The binder covers a largely helical surface of its target, the lactose/cellobiose-specific IIA subunit of a PTS system from unclassified Erysipelotrichaceae. Methionines and other nonpolar side chains run along this surface, interspersed with polar and charged ones.

Target sequence: MSDMDITDTMEKVAMDIILHAGDARNYALEAVSFARKGDFSAAKDKIQCARNSINDAHIIQTNIIQADARGIKHELSMLFVHAQDTLMTIMSEVTVFEEMVHMYQLILCGGDYVE

Starting design, an 84-residue, three-helix minibinder: SRKERILAEIKRRFRKLARRVVRQLADFFRYFMSIAEDLKKSGNPELARQLTEFIPFTPPRNTRRGFRLLGRAAKRVLNDFAKA

The two are predicted to dock like this:
């Protein structure tokens, strides 16, 4: 594999991590929106989508860090650090949004909610 | 009263949530430091340096981020609770 092919692959990987993390945030925001309307079945479904997207980003992150033995250098490393920070930030947001769904169920239903 | 019980439960859940968020961010930091150490041992110390030098999630910074996130969440939930 040429050096250009490796560089393109690392940029694609970092972008894929960012895209999956972004999808997770969007799903979790949708879940909160559904919970505010009282649609806890839809909220639960969107939380699961968010969890799946976080897991996809984690798998990519772990594979590339452990498998790459070559020249991850300058600019790609900065994009990869951004991807790591983005993933960490969004994981914390998804955790908070998941619990917000439970709190809205408490507010609207007195504690009954769909698992 | 019923409203007082729901408010107390919301506060309890936010306290529990704060502990989860702090632990999650601490675990994330330890995970990346572990990866950096493995990279040094496997002969890739420049990537290890880059990972640790540019990581913006040091424990004090992560604590600040966590408190801001929790504060925004608490404001939204409590405002909606007051309307209900």
């Amino acid at each position: 594999m040429s050096d250009m092919d490796i560089t393109d692959t690392m940029e694609k990987v970092a972008m894929d991590i960012i895209l999956h993390a972004g999808d997770a945030r969007n799903y979790a925001l949708e879940a909160v929106s559904f919970a505010r309307k009282g649609d806890f079945s839809a909220a639960k479904d969107k939380i699961q989508c968010a969890r799946n997207s976080i897991n996809d980003a984690h798998i990519i992150q772990t594979n590339i860090i452990q498998a790459d033995a070559r020249g991850i250098k300058h600019e790609l490393s900065m994009l990869f650090v951004h991807a790591q920070d983005t993933l960490m930030t969004i994981m914390s947001e998804v955790t908070v949004f998941e619990e917000m769904v439970h709190m809205y169920q408490l507010i609207l239903c007195g504690g009954d909610y769909v698992e | 009263s019923r409203k007082e019980r729901i408010l107390a439960e919301i506060k309890r859940r936010f306290r529990k949530l704060a502990r989860r968020v702090v632990r999650q961010l601490a675990d994330f930091f330890r995970y990346f430091m572990s990866i950096a150490e493995d990279l040094k041992k496997s002969g890739n110390p420049e990537l290890a340096r880059q990972l640790t030098e540019f990581i913006p999630f040091t424990p004090p910074r992560n604590t600040r981020r966590g408190f801001r996130l929790l504060g925004r969440a608490a404001k939204r939930v409590l405002n909606d609770f007051a309307k209900a």

All structures and outcomes here are computed, not measured, and may not reflect real binding. Each trial is compared with the working design, the best so far. Target residues are marked as such, and all others are the binder's.

Problem 1. Could L25A, Y31H, A73L and R76W weaken the predicted interaction?

Solution. Unlikely; it should stay similar, so the starting design is kept. In helix 1, A25 loses contact with target M88, but H31 picks it up and hydrogen-bonds to target Q84. In helix 3, L73 adds target F97, while W76 lies on target M100 as arginine did. Gains and losses may cancel.

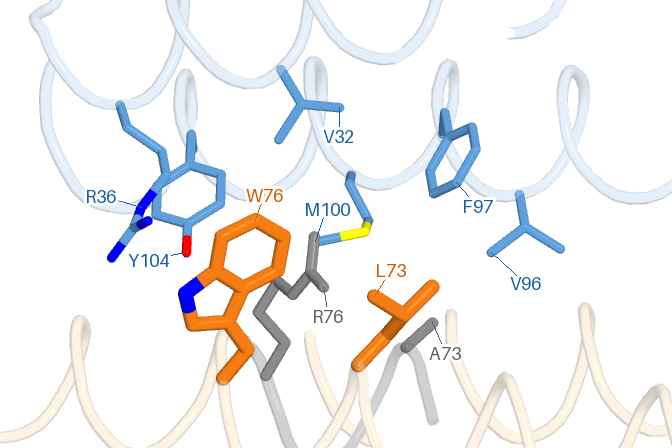
R76W and A73L near target F97 and M100, with old side chains gray, new ones orange and target residues blue. Dashes in these pictures mark polar contacts in a single prediction; a bond that most other predictions lack is treated as absent in the text.

Problem 2. Classify the predicted effect of E9Q, L25E and F54Y on affinity: enhancing, neutral or detrimental?

Solution. Neutral, and none is kept. Q9 still meets target L106, and loop residue Y54 still meets target V81. E25 trades packing on target M88 for a hydrogen bond to target S92, again suggesting that leucine is dispensable here.

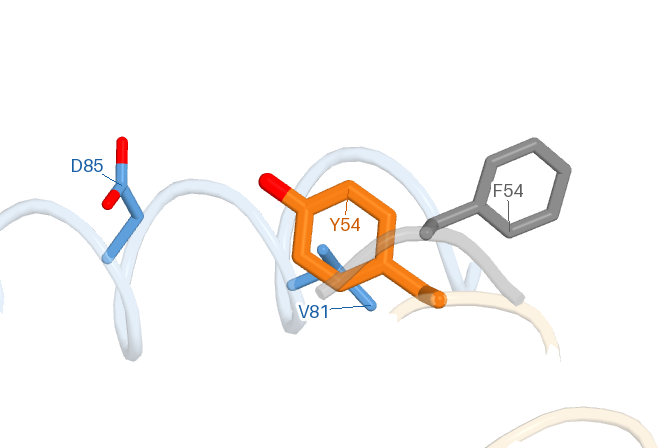
F54Y near target V81 and D85.

Problem 3. Should F28S, F54R, V77I and F81Y be avoided?

Solution. As a set, yes; predicted binding drops. The small S28 keeps target M88 but loses target M91, and R54 leaves target V81. I77 and Y81 retain their partners, so lost nonpolar packing is a plausible cause.

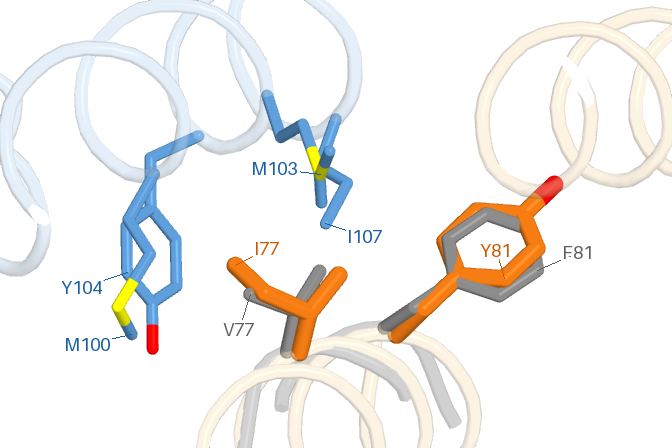
V77I and F81Y near target M100, M103, Y104 and I107.

Problem 4. Could L17H, E46D and V77M weaken the predicted interaction?

Solution. Yes, severely; the variant cannot be placed reliably on the target. L17 had packed against target T95, V96 and E99, and V77 against target M100, M103 and Y104. Polar histidine or longer methionine may fit these sites poorly. E46 had no lasting contact.

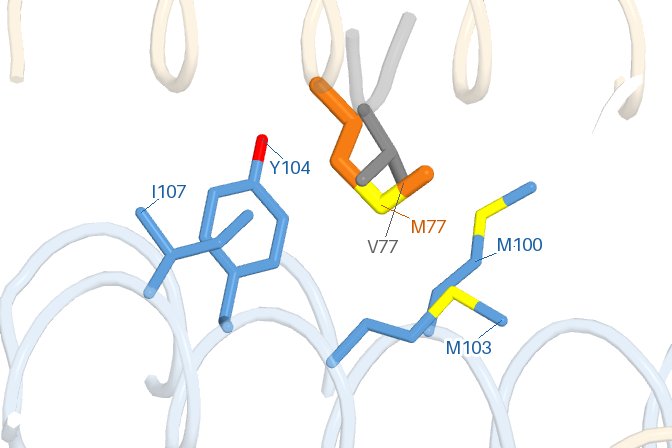
V77M near target M100, M103 and Y104.

Problem 5. Is the expected effect of Y31K and F81L enhancing, neutral or detrimental?

Solution. Enhancing, and both enter the working design. Position 31 merely shifts from grazing target Q61 to grazing target T62, and L81 keeps target I107. Elsewhere, I6 gains target I107, and loop residues P56 and F57 gain target V81 and Q84, respectively. Shedding two aromatic rings may let the binder settle closer.

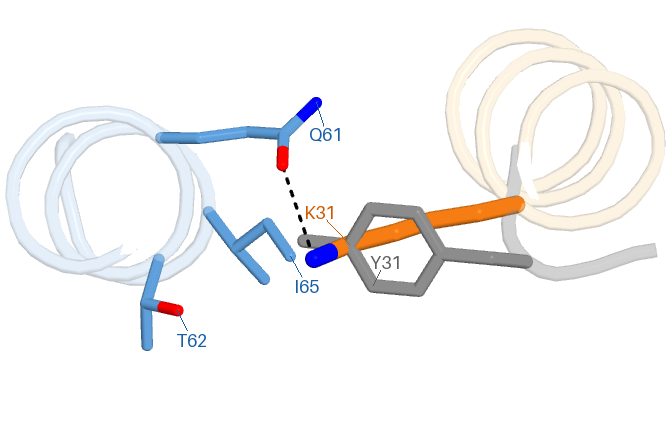
Y31K near target Q61, T62 and I65.

Problem 6. Should R5L, I10L, L39V and L69H be avoided?

Solution. Together, yes; predicted binding falls sharply, and the binder's position becomes uncertain. R5 and L39 had little or no contact, and I10 touched target I107. L69 lay across target S92, E93 and V96, so a polar ring there is a suspect, though untested alone.

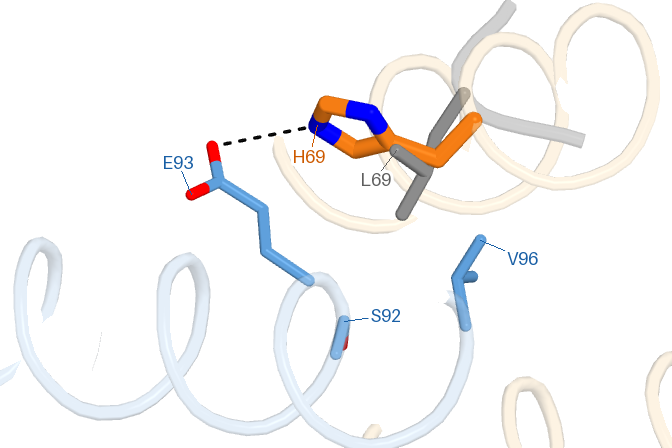
L69H near target S92, E93 and V96.

Problem 7. Could I10L, N62Q and A74R weaken the predicted interaction?

Solution. Unlikely; they should strengthen it, and all are carried forward. L10 extends from target I107 to target M103 and L106, so it probably does not explain the previous trial by itself. In helix 3, the longer Q62 keeps target M88 and reaches a hydrogen bond with target D85. R74 makes no stable contact.

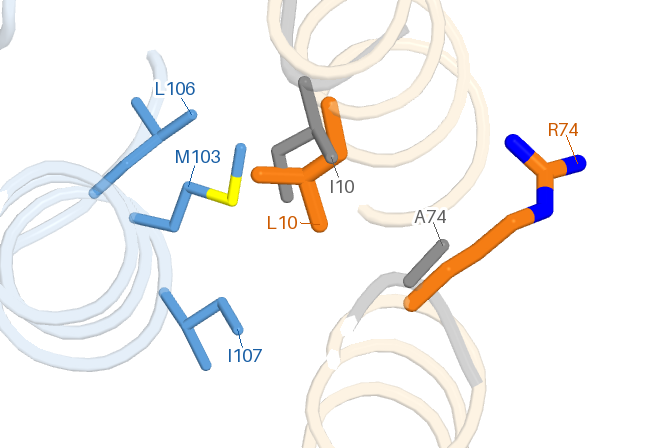
I10L and A74R, with target M103, L106 and I107.

Problem 8. Classify the predicted effect of Q24N, L47Y and Q62R: enhancing, neutral or detrimental?

Solution. Strongly detrimental. N24, one carbon shorter, loses the hydrogen bonds to target T95 and the backbone of target M91. R62 forms a salt bridge with target D85 but leaves target M88, while R65 loses its own bridge to that aspartate, perhaps through competition. Y47 in helix 2 only brushes the target.

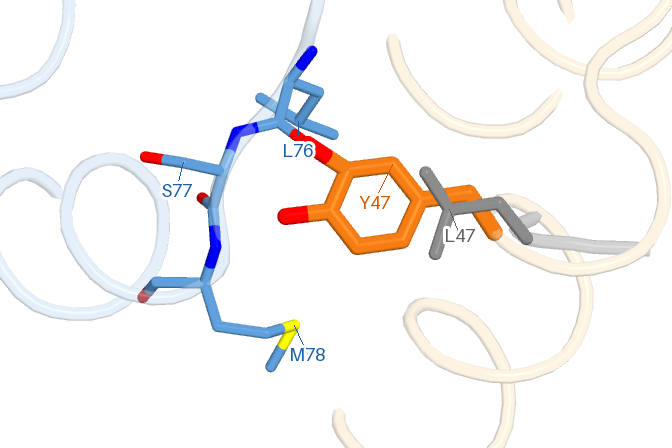
L47Y near target L76, S77 and M78, with the old binder laid onto the new pose.

Problem 9. Should Q50E, R65I and R76I be avoided?

Solution. Not necessarily; they are predicted to be neutral, and the working design stays. Positions 50 and 76 make little contact before or after. Isoleucine at 65 gives up the salt bridge to target D85 and the hydrogen bond to target T89, so those links appear expendable.

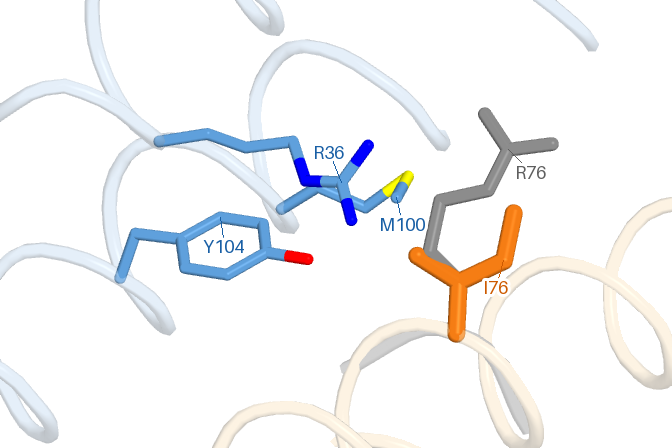
R76I near target R36, M100 and Y104.

Problem 10. Could I6K, L51F, Q62A and D80A weaken the predicted interaction?

Solution. Yes, likely by a wide margin. K6 exchanges packing on target L106 for a hydrogen bond to the backbone of target I107. A62 cannot hydrogen-bond to target D85, and A80 loses both the salt bridge to target R36 and the hydrogen bond to target Y104. F51 stays off the target. The losses may add up.

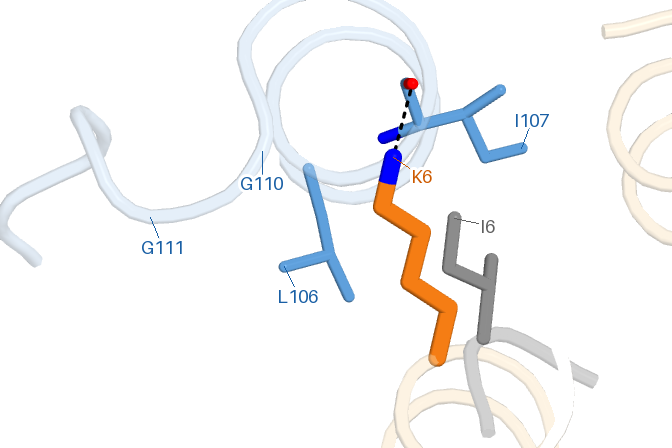
I6K near target L106 and I107.

Problem 11. Is the expected effect of F14Q, L17K, R20Q and L70M enhancing, neutral or detrimental?

Solution. Heavily detrimental, with no trustworthy complex. F14 had covered target M103, R20 target T95, and both L17 and L70 target V96. Polar side chains at 14 and 17 probably leave this nonpolar stretch poorly matched.

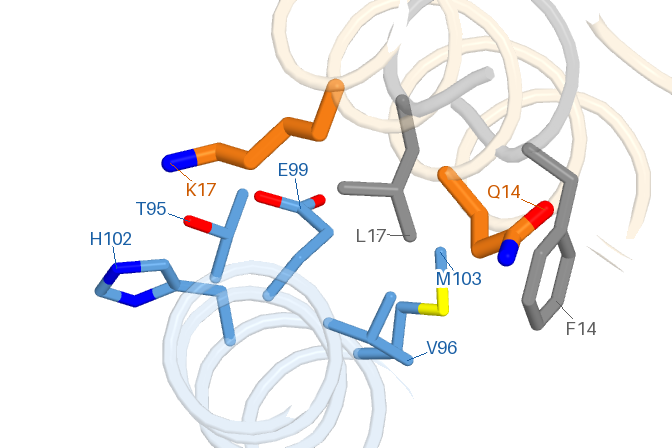
L17K and F14Q near target V96, E99 and M103, with the variant laid onto the earlier pose.

Problem 12. Should R20K, A26G, F28E and L69I be avoided?

Solution. No, they boost predicted binding and join the working design. E28 hydrogen-bonds to target H58 and, unlike the earlier serine, is long enough to pack on both target M88 and M91. K20 keeps target T95, I69 keeps target E93 and V96, and G26 makes no contact. Farther off, D38 gains target I65 and N44 hydrogen-bonds to target D68. No one substitution can take the credit.

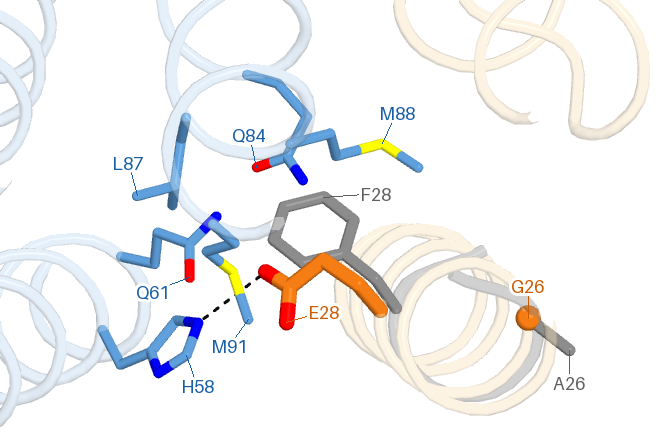
F28E and A26G, with target H58, M88 and M91.

Problem 13. Could F14Y, K31Y, R65L and L81M weaken the predicted interaction?

Solution. Yes, they likely do. Y31 gains target H58 and T62, but Y14 largely slips off target M103, and L39 and N44 lose target D68. M81 keeps target I107. L65 drops its polar links, but isoleucine did so harmlessly, making the other losses likelier causes.

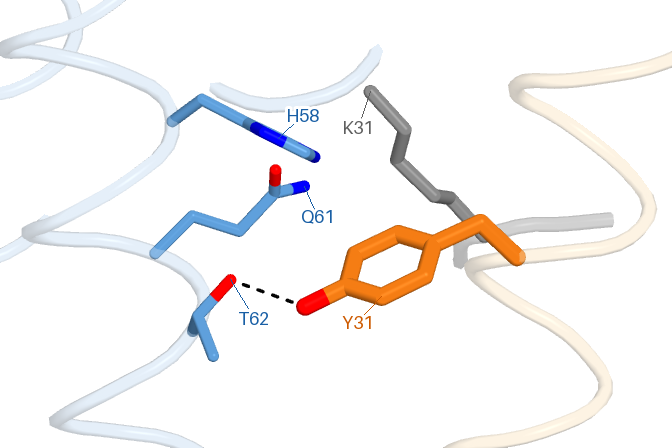
K31Y near target H58, Q61 and T62.

Problem 14. Classify the predicted effect of K20R and R76I: enhancing, neutral or detrimental?

Solution. Neutral, so neither is kept. R20 still packs on target T95 and adds a salt bridge to target E98, while position 76 remains marginal. Such a bridge may gain little because water already satisfies both charges.

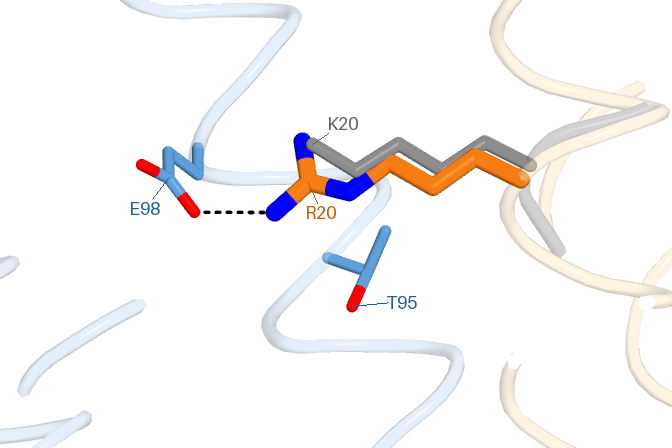
K20R near target T95 and E98.

Problem 15. Should L10I, Q50Y, Q62L and L70Y be avoided?

Solution. As a group, yes; expected binding drops steeply. I10 keeps the same partners, position 50 moves from target L76 to target M78, and Y70 loses a faint contact. L62 retains target M88 but cannot make glutamine's hydrogen bonds to target D85 and T89, a likely contributor.

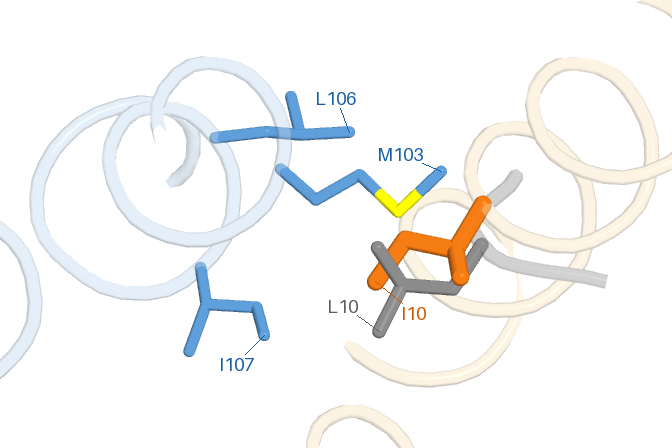
L10I near target M103, L106 and I107.

Problem 16. Could L47W, R65Q and V77R weaken the predicted interaction?

Solution. Yes, greatly; no dependable binding arrangement emerges. L47 had nestled against target M10, H74 and L76, where tryptophan may be too bulky. R77 would put a charge against target M100, M103 and Y104. R65Q seems less suspect, given the tolerated isoleucine there.

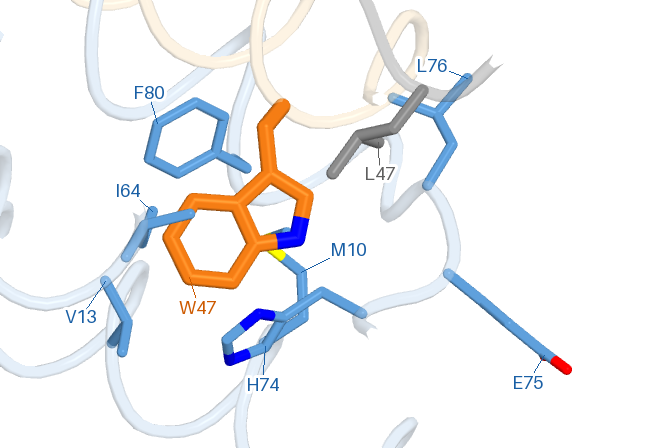
L47W near target M10, H74 and L76, with the variant laid onto the earlier pose.

Problem 17. Is the expected effect of R2K, F32W, Q50E and R65K enhancing, neutral or detrimental?

Solution. Neutral, leaving the working design unchanged. W32 adds target V81 to target F80 and Q84, E50 hydrogen-bonds to target S77, and K65 preserves the bridge to target D85. Perhaps offsetting this, K2 loses the backbone of target I107, and contacts with target I65 and D68 thin out.

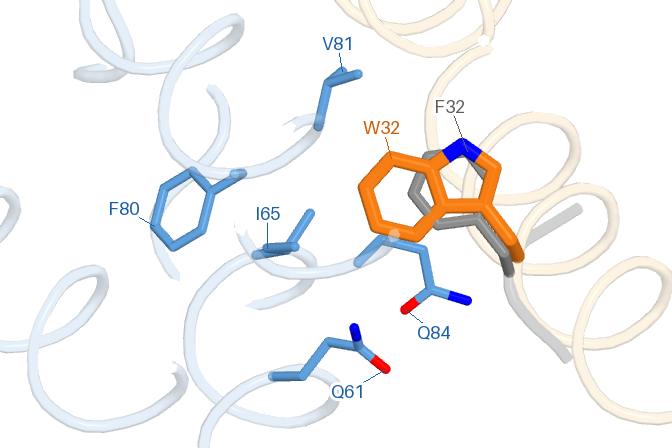
F32W near target F80, V81 and Q84.

Problem 18. Should L25F, I35H, L47I and R65A be avoided?

Solution. In combination, yes; predicted binding is much weaker. F25 and H35 still meet target M88 and I65, respectively, and A65 loses its polar links. I47 only skims target H74 and loses target M10 and L76, suggesting that leucine's shape matters there.

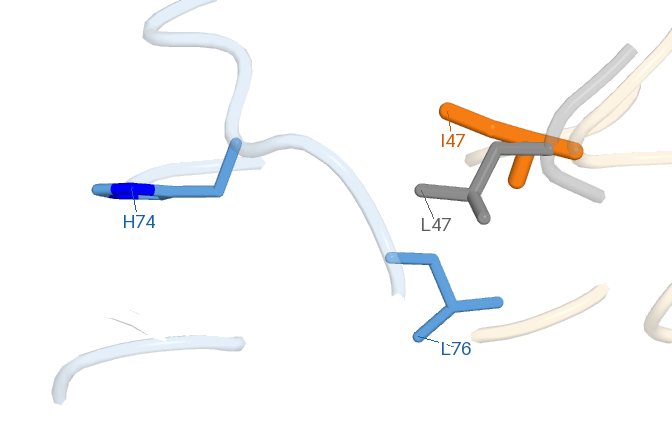
L47I near target H74 and L76, with the old binder laid onto the new pose.

Problem 19. Could F14K, N44H and P56M weaken the predicted interaction?

Solution. Yes, drastically; the binder's placement is again unresolved. K14 puts a charge where phenylalanine covered target M103. The other substitutions replace an asparagine bonded to target D68 and a proline resting on target V81, and may also reshape their loops.

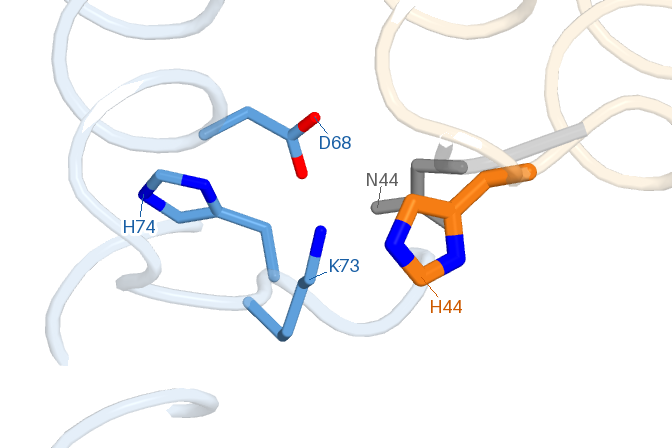
N44H near target D68, K73 and H74, with the variant laid onto the earlier pose.

The best design comes from trial 12 and carries Y31K, F81L, I10L, N62Q, A74R, R20K, A26G, F28E and L69I. It is predicted to bind far better than the start, with a confidently modelled interface.

Final sequence: SRKERILAELKRRFRKLARKVVRQLGDEFRKFMSIAEDLKKSGNPELARQLTEFIPFTPPRQTRRGFRILGRARKRVLNDLAKA

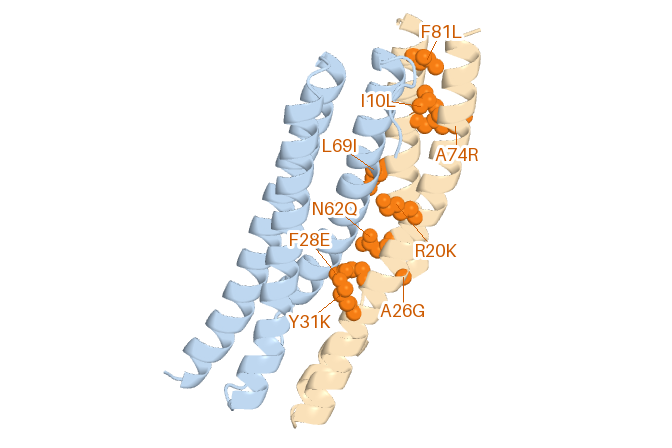
The final complex, with the target pale blue, the binder pale orange and side chains that differ from the start as orange spheres.

The predictions favor nonpolar cover for the target stretch from V96 to I107, supplied by I6, L10, F14, L17, I69, V77 and L81. At the other end, they favor leucine at 47 against target M10, H74 and L76. They also favor polar side chains with enough reach to both pack and hydrogen-bond: Q24 at target M91 and T95, E28 at target H58, Q62 at target D85, M88 and T89, and D80 at target R36 and Y104.

Positions 20, 25, 65 and 76 appear more forgiving, and an extra salt bridge need not help. The predictions argue against polar or charged replacements at 14 and 17, a polar ring at 69, larger side chains at 77, and giving up Q62 or L47. Because substitutions always come in groups here, each of these preferences is an inference.